# Mutational analysis of a minibinder against a DJ-1/PfpI domain-containing protein

The target is a bacterial DJ-1/PfpI domain-containing protein.

Target sequence: MVVTSADKFDDHHKTGVWFEEFAVPYLDFLNNGYIVTVASPKGGAAPIDPRSEHILENIKWKEAKKALNDTVPINTVDFTLYDALVLPGGHGPILDLYKDQDLAEIIRDFSKRHKLIAAICHGPAGLLSAKTDENIPFVNGRKVTAFTNDEEAEAKMNNLVPFFVEDALKDAGAFFMQEPEGEINVIEDDNLITAQNYQSSEQFAQAIINYLDRE

Starting minibinder: GEIRMSIRVELVETDDGVKWVIIVELDGRETEYVADDVDEMQEQKRPLVALRKAIKEENRRRRR

In silico complex, binder last:
């Protein structure tokens, strides 16, 4: 799992990993007998979006939070040893992952080897980092979803974000698939699984598990 | 017949604190492994995950 290292838009507007989008898949993967490594661009403590911290009262969430306290730097991980790349959201990815060159290389390698790539909410912004060997955006011609423009407006973030993930994916040539705001939506396009919002976290995790069990 | 292996993990509260329990079912037999933290749990699980993968690959070969 690769999470953001970005903790703020500016000194007055904090951001980070949306905790549920990390913790639900993380625990589901561990509970289903998978080995999980949690990485971030900077390594060390990954920031949690303060708006998502209200769920930390349960012991299982406290255990999941420990994984975010000491993440591995992306550039130190041998991703050839892994079967899946999973990108949780929160607004952080639109600040760092969308242009991360280490992440771009992993996406290219996973695409060539037909390995699973999965992303939820703003995590699909990380897919924008990557182009094919033909210099075409990785998402070009792919069916995807992400946090929608309507959901950004409902969250009152539309005047703060540097770009809209929905628009950026469309501009890169993706076929953007959406449901109404807050509705569960998970899209599987071959080896690419995307989910719209934090409400989709459980279904997102289950789709990944089902995909990997088929293999 | 085919040998099947499943691995699941449960988080359990005990008098000594929180434990990670690895539950392995192999050929109708269940075995439990206990770890005190997630790092220990993942290290104990690593060879079990490798064994499950090898069993799946052997089952695919025999289906041909």
């Amino acid at each position: 799992m690769v999470v953001t290292s970005a903790d703020k838009f500016d000194d007055h507007h904090k951001t980070g990993v949306w905790f549920e989008e990390f913790a639900v898949p993380y625990l589901d993967f561990l509970n289903n007998g998978y080995i999980v490594t949690v990485a971030s661009p900077k390594g060390g403590a990954a920031p949690i979006d303060p708006r998502s911290e209200h769920i930390l009262e349960n012991i299982k969430w406290k255990e999941a939070k420990k994984a975010l306290n000491d993440t591995v730097p992306i550039n130190t991980v041998d991703f050839t040893l892994y079967d899946a790349l999973v990108l949780p959201g929160g607004h952080g990815p639109i600040l760092d992952l969308y242009k991360d060159q280490d992440l771009a290389e992993i996406i290219r390698d996973f695409s060539k080897r037909h390995k699973l790539i999965a992303a939820i909410c703003h995590g699909p912004a990380g897919l924008l980092s990557a182009k094919t060997d033909e210099n075409i955006p990785f998402v070009n011609g792919r069916k995807v979803t992400a946090f929608t423009n309507d959901e950004e407006a409902e969250a009152k973030m539309n005047n703060l974000v540097p770009f809209f993930v929905e628009d950026a994916l469309k501009d890169a040539g993706a076929f953007f698939m959406q449901e109404p705001e807050g509705e569960i939506n998970v899209i599987e396009d071959d080896n690419l699984i995307t989910a719209q919002n934090y409400q989709s976290s459980e279904q997102f995790a289950q789709a990944i598990i089902n995909y990997l069990d088929r293999e | 017949g085919e040998i099947r292996m499943s691995i699941r993990v449960e988080l359990v509260e005990t008098d000594d604190g929180v434990k990670w329990v690895i539950i392995v079912e192999l050929d109708g037999r269940e075995t439990e492994y206990v770890a005190d933290d997630v790092d220990e749990m993942q290290e104990q699980k690593r060879p079990l995950v490798a064994l499950r993968k090898a069993i799946k690959e052997e089952n695919r070969r025999r289906r041909r």

All structures and outcomes described here are computed predictions, and none has been measured experimentally.

## Step 1: L11K/V38L/R60W

On the binder's first strand, Leu11 rests against target Lys60 and Glu63. On its helix, Val38 grazes target Tyr26 and Leu30, and Arg60 hydrogen-bonds to the backbone of target Glu215.

The variant is a far poorer predicted binder than the starting design and cannot be placed reliably on the target. A lysine at position 11 may repel target Lys60, although the three mutations cannot be separated.

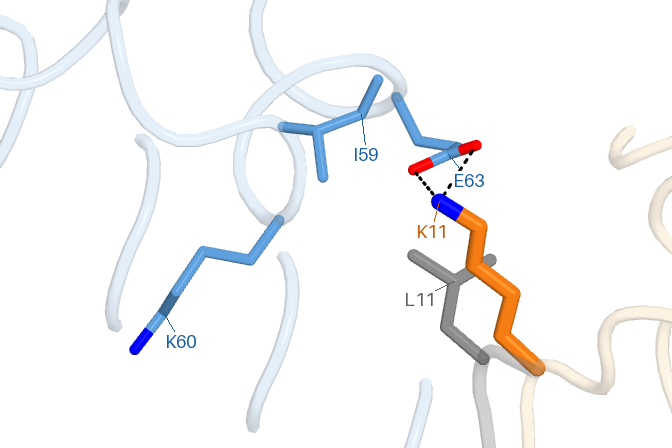
L11K beside target Ile59, Lys60 and Glu63, with the old side chain in gray, the new one in orange and target residues in blue. Here and below, any dashes link polar atoms that lie close in one sampled model; the text follows the consensus of the predictions, so the two can differ.

## Step 2: R8N/K45Y/R46S/R52W

Binder Lys45 hydrogen-bonds to the target backbone at Leu30 and Tyr34 and lies over Gly33 and Ile35. Binder Arg52 bonds to the backbone of target Gly33, while Arg8 and Arg46 brush target Asn31 and Ile35, respectively.

The modelled interface deteriorates sharply, leaving no dependable binding mode. Two bulky aromatics may fit poorly against the target loop around Gly33.

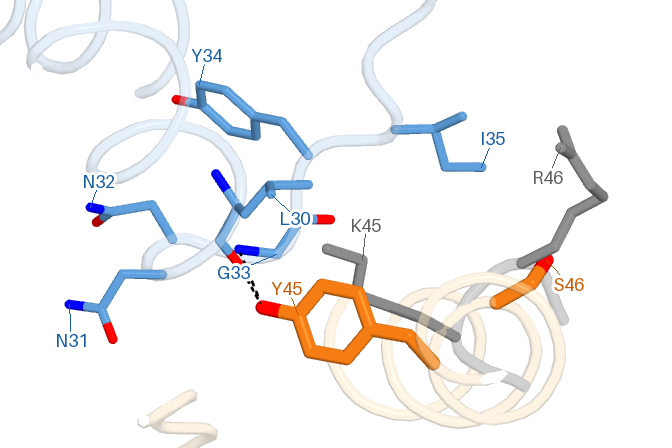
K45Y and R46S beside target residues Leu30 to Ile35.

## Step 3: R8P/L11I/M41F/R52Q

These mutations replace Arg8 near target Asn31, Leu11 against target Lys60 and Glu63, Met41 against target Leu30, and Arg52, which bonds to the target backbone at Gly33.

The design comes out far behind in the prediction, with its placement uncertain. Proline lacks a backbone amide hydrogen and could distort the first strand, though the helix mutations may also contribute.

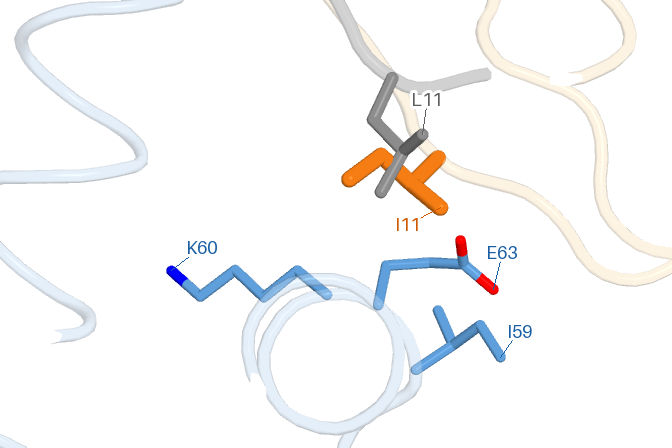
L11I near target Ile59, Lys60 and Glu63.

## Step 4: L11I/L26I/V49A/I55V

Binder Leu11 contacts target Lys60 and Glu63, and Val49 sits against target Ile35. Binder Leu26 and Ile55 make no consistent contact.

The prediction is essentially unchanged, so the starting design remains the running best. Ile11 keeps both partners, while Ala49 only skims target Gly33 and Ile35. Binder Val9 gains a backbone hydrogen bond to target Asn31, and Trp20 a hydrogen bond to target Glu63. Isoleucine seems tolerated at position 11, which points to the other mutations in step 3.

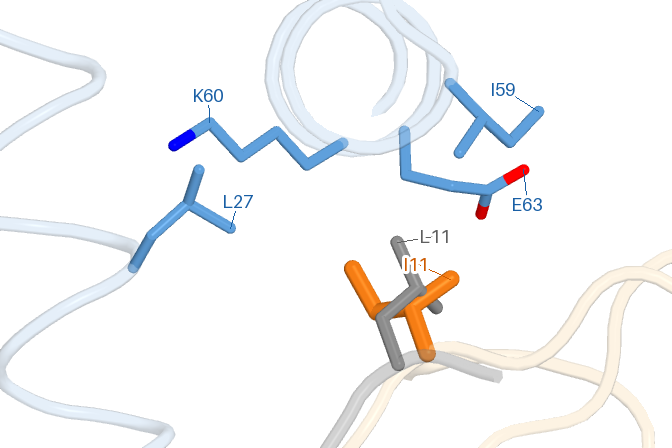
L11I among target Leu27, Ile59, Lys60 and Glu63.

## Step 5: I7N/V18T/K56R

Binder Ile7 covers target Gly33, Val18 on the second strand meets target Ile59 and Glu63, and Lys56 forms a salt bridge with target Asp213.

This combination is expected to hurt greatly, and no trustworthy complex emerges. Since K56R preserves the charge, the likelier cause is making two nonpolar contact residues polar.

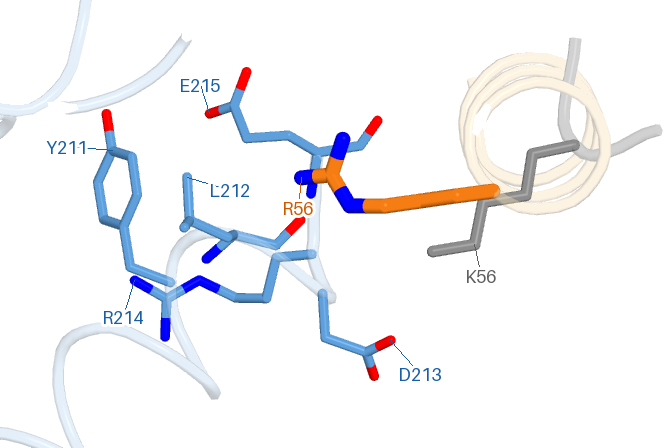
K56R, superposed on the earlier design's pose, near target Leu212, Asp213 and Glu215.

## Step 6: R8K/V49A/E58Y

Binder Arg8 lightly touches target Asn31, Val49 leans on target Ile35, and Glu58 has no stable target partner.

The modelled interface improves, and this design becomes the running best. Lys8 hydrogen-bonds to target Asn32, Ala49 just reaches target Gly33 and Ile35, and Tyr58 makes no lasting contact. Because V49A also appeared in the neutral step 4, the new hydrogen bond is a plausible but unproven source of the gain.

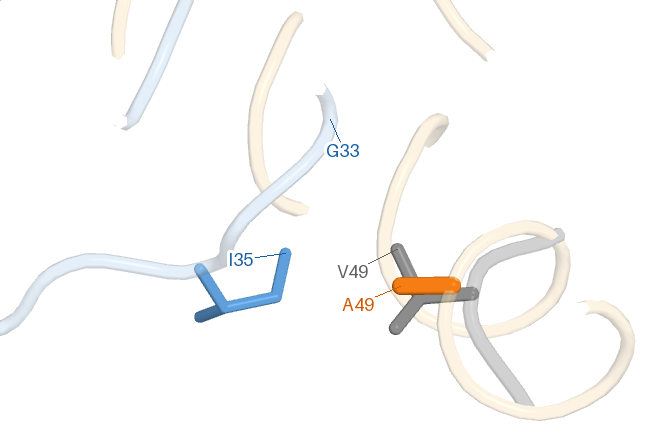
V49A opposite target Gly33 and Ile35.

## Step 7: V9Y/Q42M/A49Y

Binder Val9 nestles against target Leu30 and Asn31, sharing a backbone-to-backbone hydrogen bond with the latter. Gln42 contacts target Leu30 and bonds to the target backbone at Val36, while Ala49 grazes target Gly33 and Ile35.

The result is a much poorer predicted binder with no well-defined position. The tyrosines may crowd the interface, and methionine cannot reproduce glutamine's hydrogen bonding.

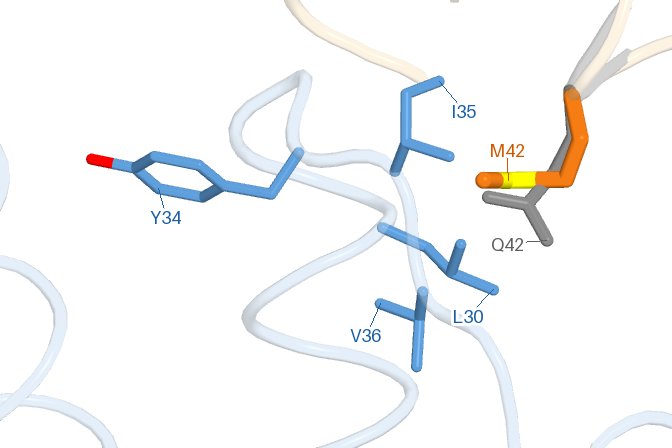
Q42M, overlaid on the earlier design's pose, with target Leu30, Tyr34, Ile35 and Val36.

## Step 8: W20N/Q42V/R46Q

In the running best, Trp20 lies against target Glu63 and Arg46 against target Ile35. Gln42 spans target Leu30 and the Val36 backbone.

In the prediction, the variant falls far behind and is not docked with confidence. All three side chains become smaller, probably sacrificing buried surface along with the bond to target Val36.

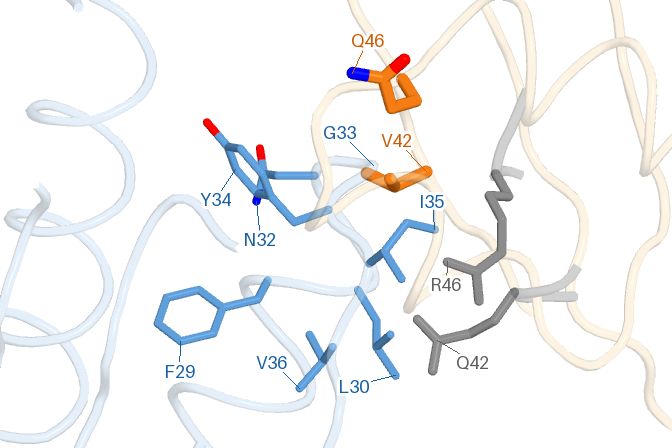
Q42V and R46Q, laid onto the earlier design's pose, near target Leu30, Ile35 and Val36.

## Step 9: I23T/Q44I/K45A

Of these binder residues, only Lys45 consistently engages the target, bonding to the backbone of Leu30 and Tyr34 and covering Gly33 and Ile35.

The variant comes out ahead in the prediction, and all three mutations are carried forward. Ala45 scarcely reaches target Ile35, and Thr23 and Ile44 make no steady contact. Lys8 also loses its bond to target Asn32, and Arg52 its packing against target Gly33. The contacts do not explain the gain, but they suggest that the hydrogen bonds of both lysines are dispensable.

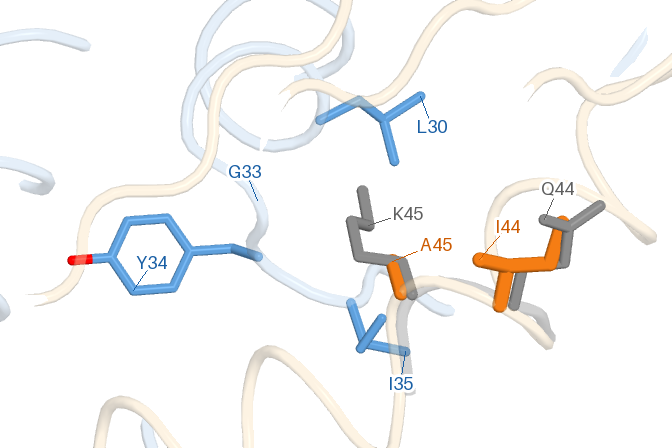
K45A and Q44I with target Leu30, Gly33, Tyr34 and Ile35.

## Step 10: I7N/V9Q/Q42I/K56N

Binder Ile7 contacts target Gly33, Val9 meets target Leu30 and Asn31, and Gln42 engages target Leu30 and Val36. Lys56 now bonds to the target backbone at Leu212 and Asp213.

The modelled interface deteriorates severely, and no reliable arrangement is found. Polar amides on the strand probably weaken packing, while the shorter helix residues may forfeit hydrogen bonds.

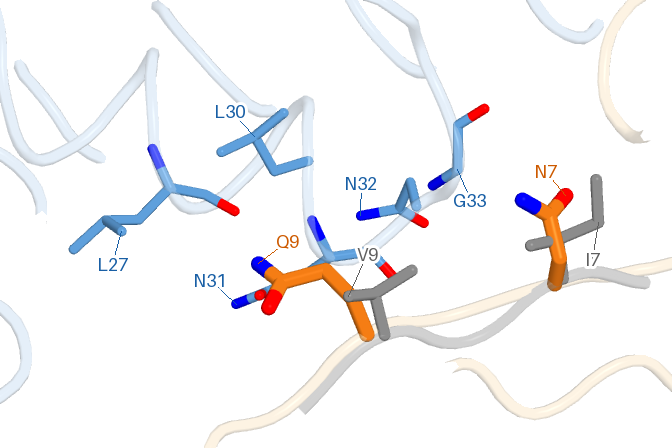
V9Q and I7N, superposed on the earlier design's pose, beside target Leu30, Asn31 and Gly33.

## Step 11: L11Y/M41Q/A45V

Binder Leu11 adjoins target Lys60 and Glu63, Met41 covers target Leu30, and Ala45 brushes target Ile35.

Together the mutations are expected to hurt substantially. Tyr11 keeps both partners, Val45 settles against target Gly33 and Ile35, and binder Gln42 and Arg52 gain contacts with target Tyr34. However, Gln41 hardly touches target Leu30, and Gln42 stops packing against it. Uncovering this leucine may outweigh the added contacts.

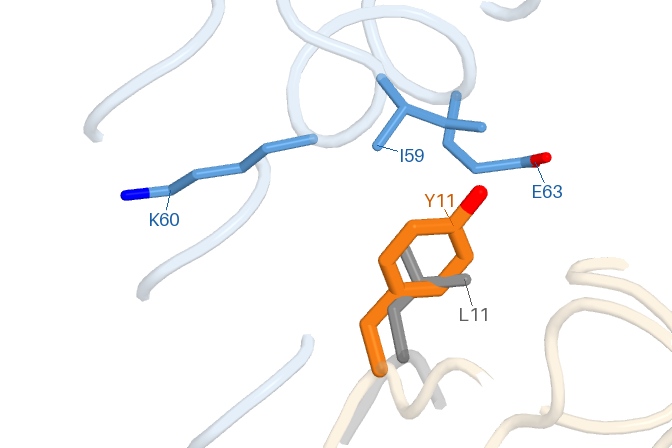
L11Y beside target Ile59, Lys60 and Glu63.

## Step 12: L11N/W20Y/M41I

Binder Trp20 and Met41 both rest on target Leu30. Trp20 also meets target Glu63, and Leu11 touches target Lys60 and Glu63.

This design is a far poorer predicted binder. Asn11 and Ile41 lose steady contact, Tyr20 offers only a hydrogen bond to target Glu63, and binder Val18 leaves target Ile59. Binder Val38 gains packing against target Leu30 and Glu63, and Lys8 regains its bond to target Asn32, but these apparently cannot replace the lost nonpolar contacts.

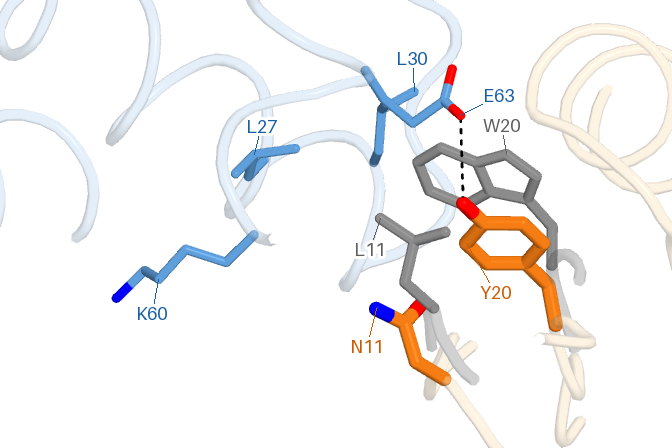
W20Y and L11N with target Leu27, Leu30, Lys60 and Glu63.

## Step 13: K8R/L11R/E13Y/M41I

Binder Lys8 skims target Asn31, Leu11 contacts target Lys60 and Glu63, Glu13 lies against target Ile59, and Met41 against target Leu30.

The prediction puts the variant far behind, without a credible docking geometry. Positive charge near target Lys60 and poorer coverage of target Leu30 are possible causes, echoing steps 1 and 12.

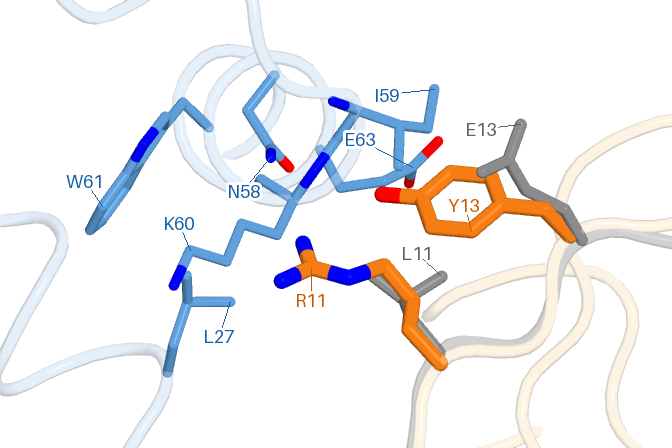
L11R and E13Y, overlaid on the earlier design's pose, near target Ile59, Lys60 and Glu63.

## Step 14: K8Y/A49T/R52T

Binder Lys8 makes marginal contact with target Asn31, as does Ala49 with target Gly33 and Ile35. Arg52 hydrogen-bonds to the target backbone at Asn32 and Gly33.

The modelled interface deteriorates, though less severely than in the preceding step. Tyr8 leans on target Asn31 and Thr49 bonds to the backbone of target Gly33, but Thr52 has no steady partner. Binder Val9 stops packing against target Leu30, and Lys56 trades its bond to target Leu212 for a salt bridge with Asp213. Threonine is probably too short to stand in for Arg52.

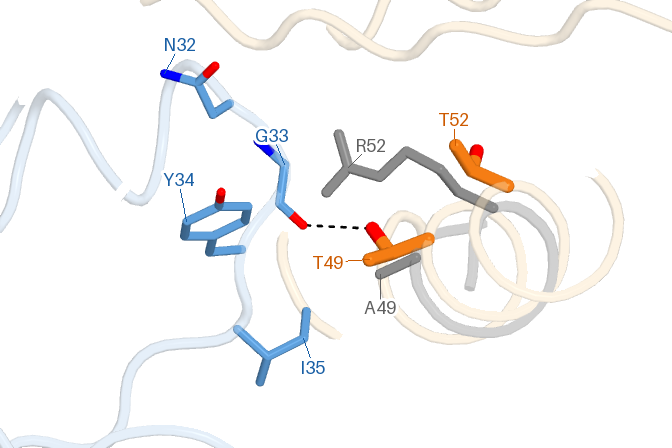
R52T and A49T beside target Asn32, Gly33, Tyr34 and Ile35.

## Step 15: A45L/L51R/K56R/R64Q

Binder Ala45 only grazes target Ile35, while Lys56 bonds to the target backbone at Leu212 and Asp213. Leu51 and Arg64 have no consistent target contact.

The variant is a better predicted binder and becomes the running best. Leu45 covers target Gly33 and Ile35, and Arg52 again rests against target Gly33. Arg56 forms a hydrogen bond with target Tyr34 and a salt bridge with target Asp213, while Arg51 and Gln64 remain unengaged. Leucine plausibly fills the space over the loop, and arginine's broad guanidinium group can serve two partners, although neither effect is isolated.

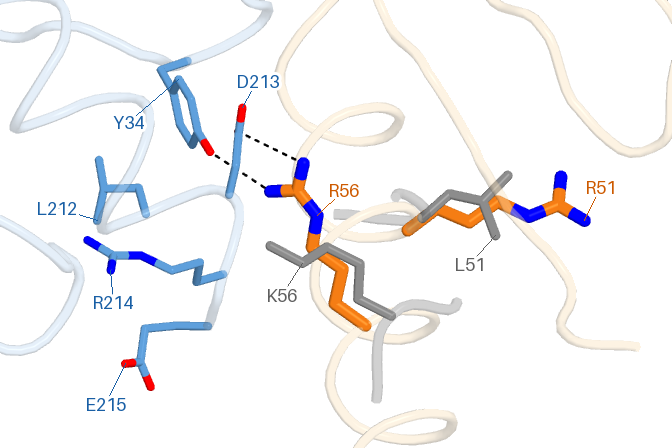
K56R and L51R with target Tyr34, Leu212 and Asp213.

## The resulting design

The best design overall combines steps 6, 9 and 15, giving R8K/I23T/Q44I/K45L/V49A/L51R/K56R/E58Y/R64Q. It is a far better predicted binder than the start, with a confidently modelled interface.

Final sequence: GEIRMSIKVELVETDDGVKWVITVELDGRETEYVADDVDEMQEILRPLAARRKAIREYNRRRRQ

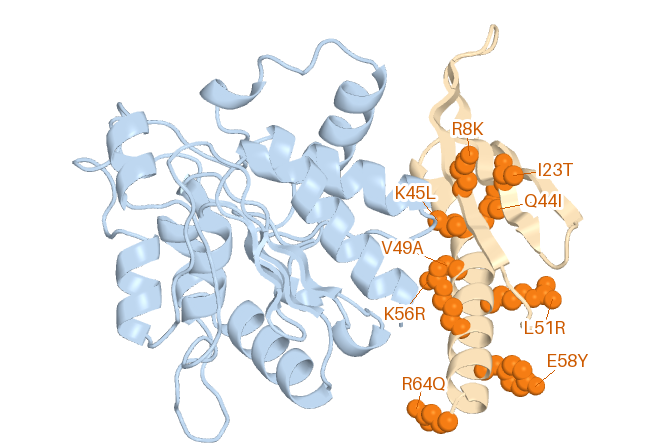
The final complex, with the target in pale blue, the binder in pale orange and side chains that differ from the start as orange spheres.

## What the predictions favor

The predictions favor nonpolar packing against the target's helices. Binder Val9, Trp20 and Met41 surround target Leu30, with Val9 also pairing with the backbone of target Asn31. Leucine at position 11, where isoleucine appears tolerated, covers target Ile59, Lys60 and Glu63, supported at Ile59 by binder Val18 and Glu13.

Over target Gly33 and Ile35, they favor aliphatic residues such as binder Ile7 and Leu45, with alanine sufficient at position 49. Long polar side chains border this patch. Binder Gln42 bonds to the target backbone at Val36, and Arg52 at Asn32 and Gly33, while Lys53 pairs with target Asp83 and Arg56 with target Asp213 and Tyr34.

The predictions disfavor designs with polar residues at binder positions 7, 9 or 11, aromatics at 9, 11, 45 or 49, or replacements of Trp20, Met41, Gln42 or Arg52. Because every mutation is tested alongside others, these remain inferences: K56R, for example, appears in both a much poorer predicted binder and the best one.